Side-chain changes in a minibinder for a PBP domain-containing protein

The target, a PBP domain-containing protein from Gammaproteobacteria: MGKLISNSQYIYRESKFNVSTLTESTGGEQCILAKSCDIGGVAREVKPQVTVLGAVKTLIGRDALAVIVSSDNPVDNLTLEQVRDIFTGQVTNWNAVGGPDQPIKAYIVKPNSATYGVFRQAVLGDEDYNGVNVIPFDAKMVSQVGNENGAIGQISASFLGNLKSIKAVTIDGQAPSTVKGAYPITRPLYLVTPGEPAGAVKDYIDWLLGPEGQKTISRLFATIG

The starting minibinder, 91 residues long: QEPTITVMFVDFKLALVFDVLIPNMPKNKKDIDPFDVIQKAIELFFKSEKFKKLAKDEDIDDDEKIEKILNETMKEVKEKLKKEYPEYFEN

Backbone model:
Amino acid sequence: MGKLISNSQYIYRESKFNVSTLTESTGGEQCILAKSCDIGGVAREVKPQVTVLGAVKTLIGRDALAVIVSSDNPVDNLTLEQVRDIFTGQVTNWNAVGGPDQPIKAYIVKPNSATYGVFRQAVLGDEDYNGVNVIPFDAKMVSQVGNENGAIGQISASFLGNLKSIKAVTIDGQAPSTVKGAYPITRPLYLVTPGEPAGAVKDYIDWLLGPEGQKTISRLFATIG
Amino acid sequence: QEPTITVMFVDFKLALVFDVLIPNMPKNKKDIDPFDVIQKAIELFFKSEKFKKLAKDEDIDDDEKIEKILNETMKEVKEKLKKEYPEYFEN
């Protein structure tokens, strides 16, 4: 019980947080603009239109997007160009990248997810997705890739230690990491508020940015090592 | 009657992580490491029969239905975490 809330028990009331997930694009930004939420979580750069209208973004961490295959796939490393060629439809068989004679099934989550845009920007250059299969939500990626020997997809590196059906490949020999310059597929994590944080919202954000909150955040989103 | 602060994420992993972190604020000195609770939460999420059923539905493309099931799975996970880590979730 720090001094931030030391005698906030004096009033005997604590704010109650209700956390929900959305599947539609811009939900964390849109709910802030529509005033239907108090905090919006955004796993990419916040659009300038949102902050121009008065919302405030707070960087709380960074995340790495692992490129994942089935644990049974013998491929352990791809070049960034090979990943690009897979997701643009120019490479369609694992034997073109050092694997077995097996068709590749490339997966990406819906266009409106932060993952779709982040992966596109980091990997595809001036090209666009071609020959890919779209899944409706990020969490499905685990079962989709884990159950198909020829599948390739993406997920936050923070999930890799708990899931045995999938493995991350290295990209140009680099494991997923948030260390600057080490791994090419990273994204910021922001909390967005309607204006400057205040009250219990400020207390939560201050805690997250403090040493104890950042200790957990950096372990979770810096799971490589 | 407590005020309610609504937090919304597009990314389910962020929603899950931050739902687990809230009880640790402002109590920095719990015996239980928030990282361990979060790792257990992820495990329980992917083991949930409700989630597994959703993940196997090859025809599902209804965002409202997906959202509902994901949020119900998060609630199920939180209830299981409260049983496993009761001191962590005490105010």

At the site, binder residues 5 to 9 form a strand that pairs with target residues 16 to 22 on one side and 38 to 41 on the other. The binder's helices cover hydrophobic surface around target Phe137, Phe159, Tyr204 and Trp207. All structures and binding outcomes here are computed estimates, and none has been measured. Each design modifies the incumbent, the best design so far.

Design 1. How would you characterise the binding outcome of M25A?

Prediction: Unchanged binding. Met25, in the binder's first helix, lies against target Phe17, Tyr204 and Trp207. Alanine reaches only Trp207, but binder Pro26 now meets Tyr204 and Trp207, which may compensate. The starting design stays.

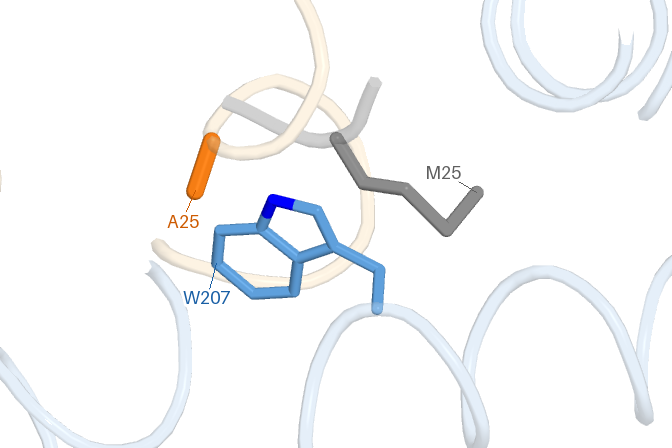
M25A beside target Trp207, with the old binder laid onto the new pose, the old side chain gray, the new one orange and the target blue. Here and below, any dashes link polar atoms that lie close in one sampled model; the description keeps to bonds found in a majority of the models.

Design 2. In which direction, if any, does F9H move binding?

Prediction: In neither. Histidine keeps the binder strand's backbone hydrogen bond to target Ser20, but loses those to Thr21 and Leu22 and the packing against Val19, Gly41 and Leu191. Binder Phe18 gains target Leu191 and Tyr204, perhaps offsetting this. Phe9 is retained.

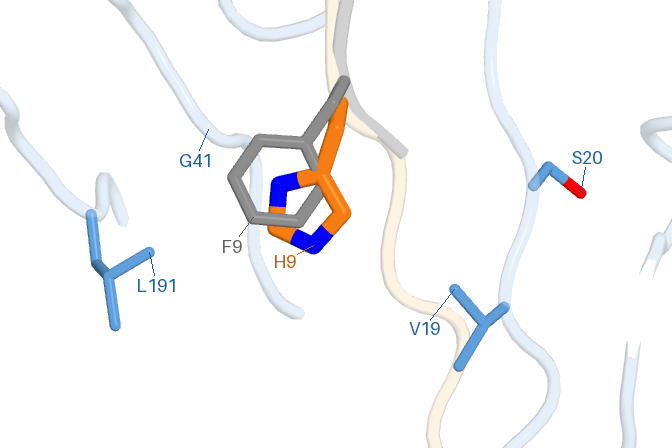
F9H among target Val19, Ser20, Gly41 and Leu191.

Design 3. Is the V7A variant a stronger binder than the incumbent, or a weaker one?

Prediction: A stronger binder. In the middle of the strand, alanine gives up target Val19 while keeping contact with Ile39 and backbone bonds to Asn18 and Ser20. Binder Phe18 gains target Leu191 and Tyr204, so the smaller side chain may let the first helix settle better. Those gains also appear with F9H, but here the strand pairing stays intact. This design becomes the incumbent.

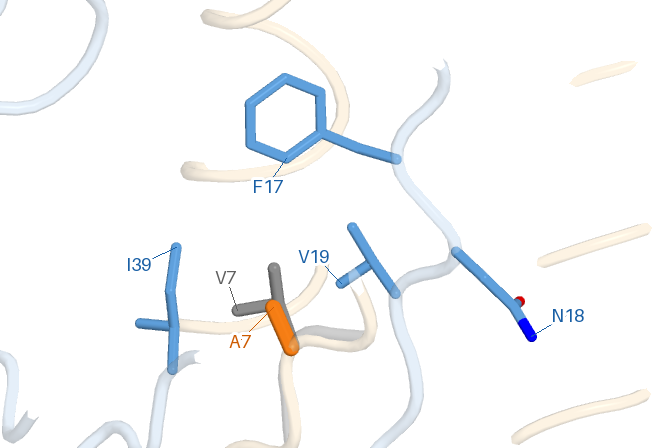
V7A with target Phe17, Asn18, Val19 and Ile39.

Design 4. Does a variant with T4V, F12Y and D19S outperform the incumbent at binding?

Prediction: No, they perform alike. Just before the strand, Val4 rests on target Asn18, which threonine only grazes. In the first helix, Tyr12 adds target Asp138, while Ser19 largely withdraws from target Val19. A salt bridge forms from binder Glu2 to target Lys16, and another from binder Lys78 to target Glu14, but hydrophobic contacts elsewhere lapse, possibly cancelling the gain. None of the changes is kept.

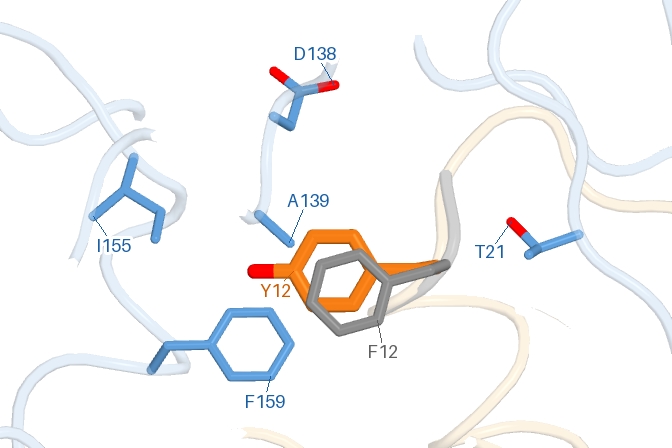
F12Y near target Thr21, Asp138, Ala139 and Phe159.

Design 5. What is the binding outcome of N91W?

Prediction: Unchanged binding. The binder's terminal asparagine has no lasting partner, whereas tryptophan meets target Tyr12. A contact from a presumably mobile chain end may be worth little. Asn91 stays.

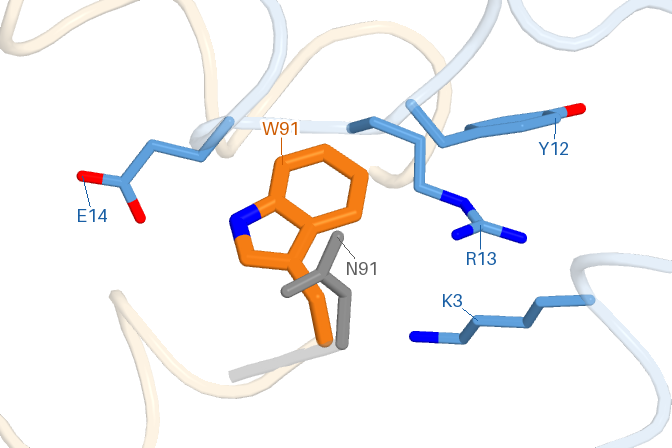
N91W with target Lys3, Tyr12, Arg13 and Glu14.

Design 6. Which way, if at all, does binding shift with P3G?

Prediction: No shift. In the binder's opening loop, proline and glycine both hydrogen bond to target Lys16 backbone to backbone, which suggests that the ring is dispensable. The incumbent stands.

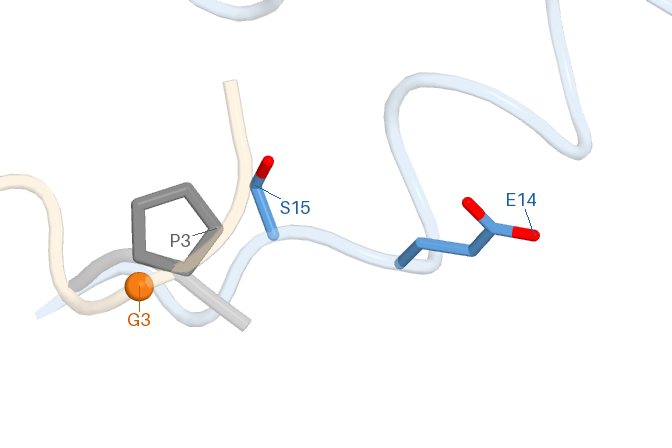
P3G near target Glu14 and Ser15.

Design 7. Do N24D, A55R and D63F together make a stronger binder or a weaker one?

Prediction: Neither; it binds equivalently. Binder Asp24 touches target Trp207 as asparagine does. In the third helix, Arg55 keeps a backbone bond to target Lys140 and adds Phe137. In the fourth, Phe63 trades a salt bridge with target Lys110 and a hydrogen bond to Asn112 for packing against both and Glu24. The set is not carried forward.

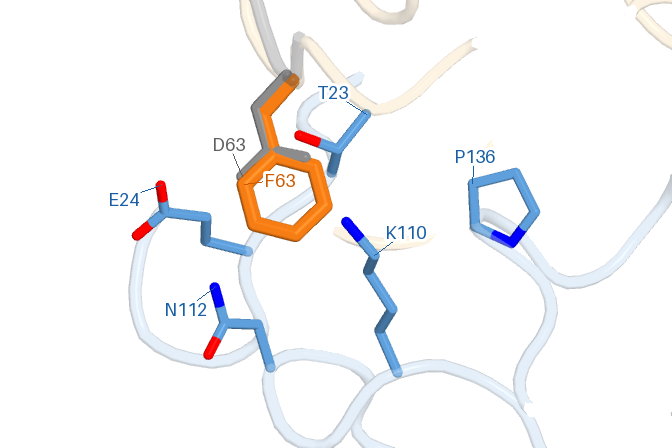
D63F beside target Glu24, Lys110 and Asn112.

Design 8. Does F12Y alone outperform the incumbent?

Prediction: No, they bind alike. Either ring lies against target Thr21, Ala139 and Phe159. Tyrosine also reaches Asp138, to no evident benefit, and the binder keeps Phe12.

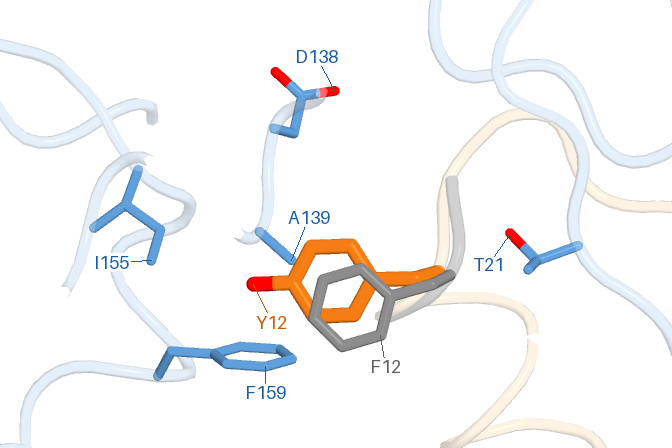
F12Y among target Thr21, Asp138, Ala139, Ile155 and Phe159.

Design 9. How does binding fare with E67T?

Prediction: It is unchanged. Glu67, in the binder's fourth helix, touches target Leu22 and hydrogen bonds to Thr23. The shorter threonine retains only Leu22. The lost bonds may be worth little more than bonds to water. Glu67 remains.

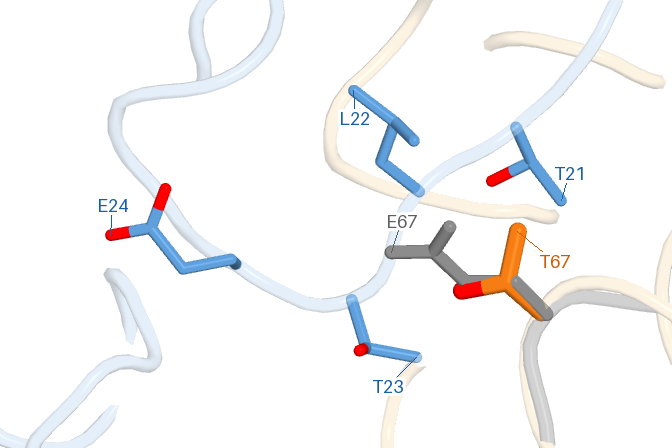
E67T alongside target Thr21, Leu22, Thr23 and Glu24.

Design 10. In which direction, if any, do I5V, V10A and P26R move binding?

Prediction: Upward; binding improves. Binder Val5 keeps the strand pairing and contact with target Phe17, Ile39 and Val201, shedding Asp38 and Ala200. Just past the strand, Ala10 loses target Val42 but holds Ser25 and a backbone bond to Gly41, while binder Asp11 gains target Ala43. At the end of the first helix, Arg26 exchanges proline's contact with target Tyr12 for a hydrogen bond to the Ser15 backbone. Less crowding or the new bond could be responsible, but no change is tested alone. All three enter the new incumbent.

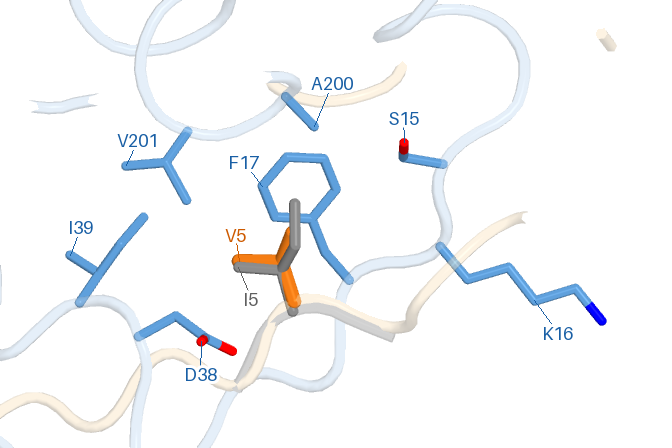
I5V with target Phe17, Asp38, Ile39, Ala200 and Val201.

Design 11. Which better describes the N24S variant, stronger or weaker?

Prediction: Neither. Serine meets target Trp207 from the first helix just as asparagine does, so this contact seems undemanding. Asn24 stays.

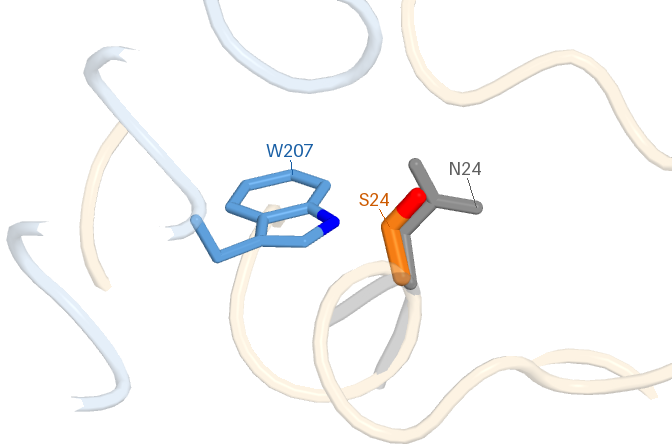
N24S beside target Trp207.

Design 12. Does the P3V variant bind better than the incumbent?

Prediction: No, about equally. The incumbent's Pro3 now only brushes target Ser15 and Lys16. Valine restores the backbone bond to Lys16, but binder Ala7 loses target Ile39, perhaps an even trade. The change is dropped.

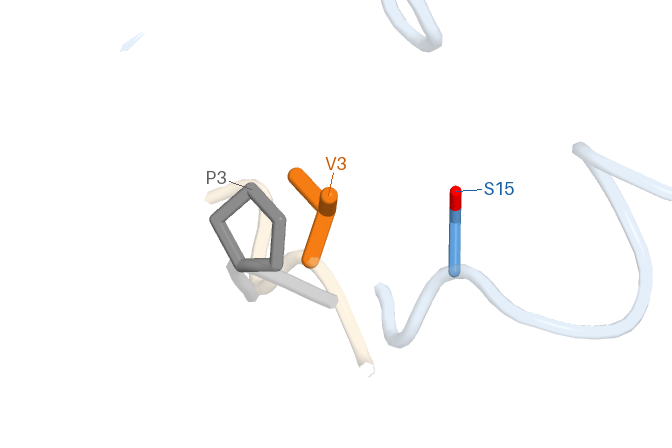
P3V near target Ser15.

Design 13. How would you describe binding after M8K?

Prediction: Unchanged. Lysine preserves the strand's backbone bonds to target Ile39 and Gly41 and its contacts with Leu22, Cys31 and Cys37. Its long hydrocarbon stem plausibly stands in for methionine. Met8 is retained.

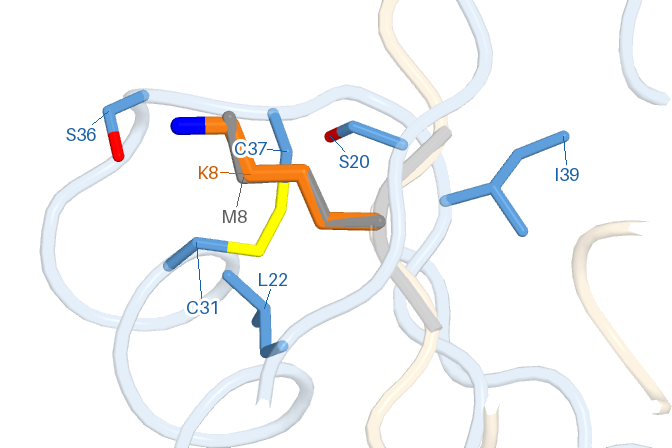
M8K among target Leu22, Cys31, Cys37 and Ile39.

Design 14. Does P3I shift binding up or down?

Prediction: Neither way. Like valine, isoleucine recovers the loop's backbone bond to target Lys16, and it also reaches target Ile11. The contacts do not explain why this brings no gain. The incumbent holds.

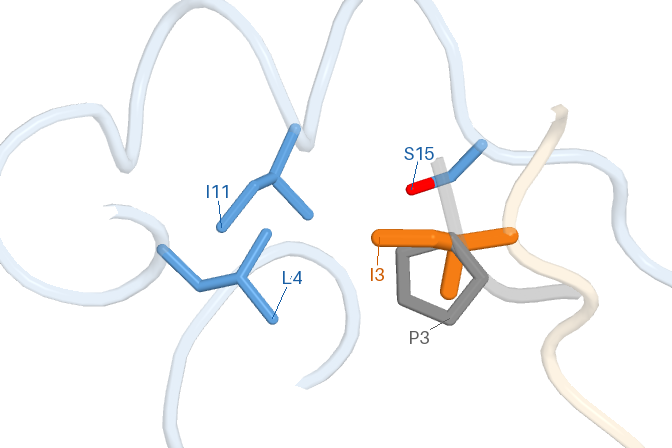
P3I with target Leu4, Ile11 and Ser15.

Design 15. Does L70H give a stronger binder or a weaker one?

Prediction: An equivalent one. From the fourth helix, both side chains lean on target Phe137, which apparently accepts a more polar neighbour. Leu70 stays.

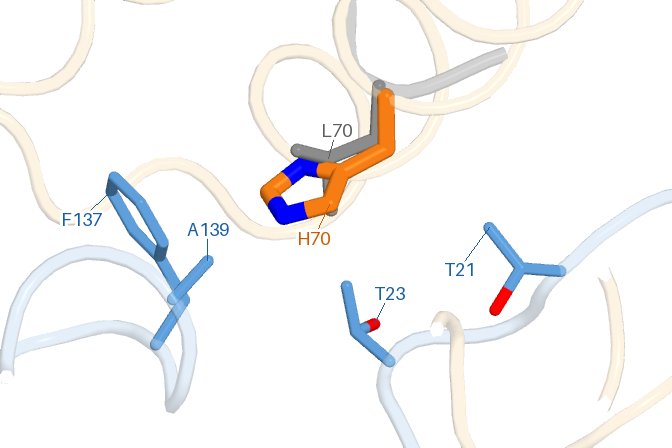
L70H near target Thr21, Thr23, Phe137 and Ala139.

Design 16. Does a variant with V5P, K13N and R26P outperform the incumbent?

Prediction: No, it underperforms. Binder Pro5 lacks the amide hydrogen used in strand pairing, and it loses the backbone bond to target Lys16 along with contact with Ile39 and Val201. In the first helix, Asn13 hydrogen bonds to target Ser156 and Ser158 but forfeits lysine's salt bridge to target Asp63 and its contact with Phe221. Binder Pro26 touches target Trp207 instead of bonding to Ser15. Any of these losses could contribute, and all three changes are discarded.

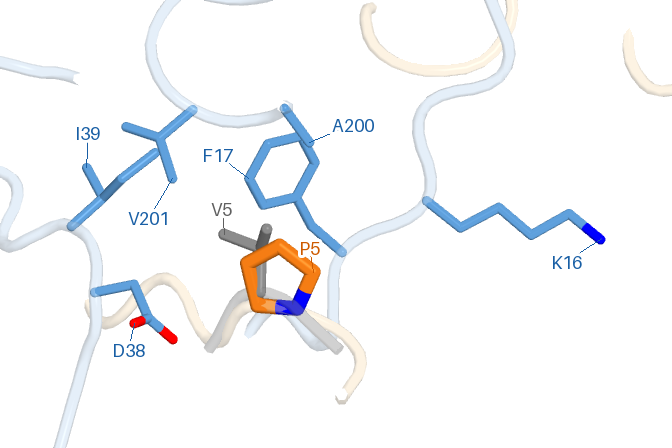
V5P with target Lys16, Phe17, Asp38, Ile39 and Val201.

Design 17. What is the binding outcome of combining P3V, N24S and T73V?

Prediction: Unchanged binding. Binder Val3 again bonds to the backbone of target Lys16, and Ser24 keeps target Trp207. Position 73, in the fourth helix, has no stable target partner before or after. The incumbent stays.

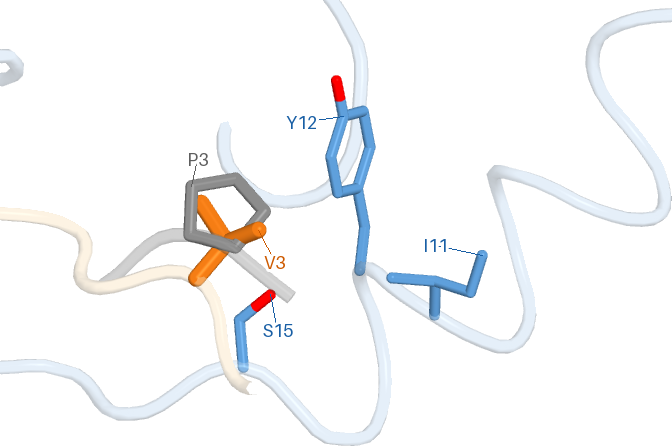
P3V near target Ile11, Tyr12 and Ser15.

The best overall is design 10, which carries I5V, V7A, A10 from the change V10A, and P26R, and is predicted to bind far better than the start.

Its sequence: QEPTVTAMFADFKLALVFDVLIPNMRKNKKDIDPFDVIQKAIELFFKSEKFKKLAKDEDIDDDEKIEKILNETMKEVKEKLKKEYPEYFEN

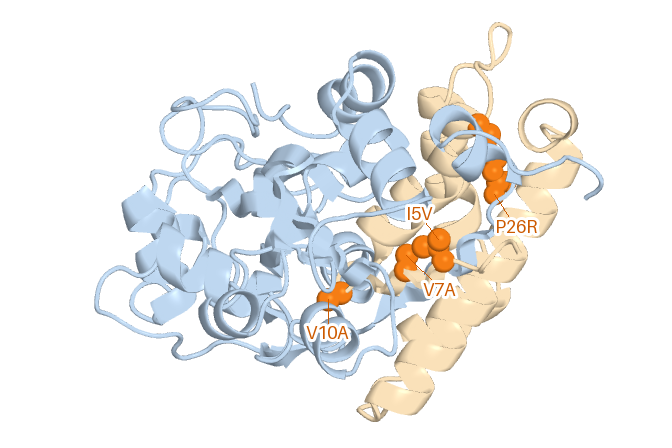
The final complex, with the target pale blue, the binder pale orange and the side chains that differ from the start as orange spheres.

For this target, the predictions favor a binder strand at positions 5 to 9 with backbone pairing along both edges. They favor alanine at 7 and, as a group, valine at 5, alanine at 10 and arginine at 26. Position 8 accepts either long side chain, methionine or lysine, while 9 accepts phenylalanine or histidine and 12 phenylalanine or tyrosine.

Around the strand, the modelled interface rests on hydrophobic side chains: binder Phe18 and Ile22 against target Phe17 and Tyr204, binder Ile42 and Phe46 against target Phe159, and binder Phe51 and Leu54 against target Phe137. These positions are never varied, so their importance is inferred. The predictions disfavor the combination of proline at 5 and 26 with loss of the salt bridge from binder Lys13, and they offer no reward for extra contacts from positions 3 and 91 near the chain ends.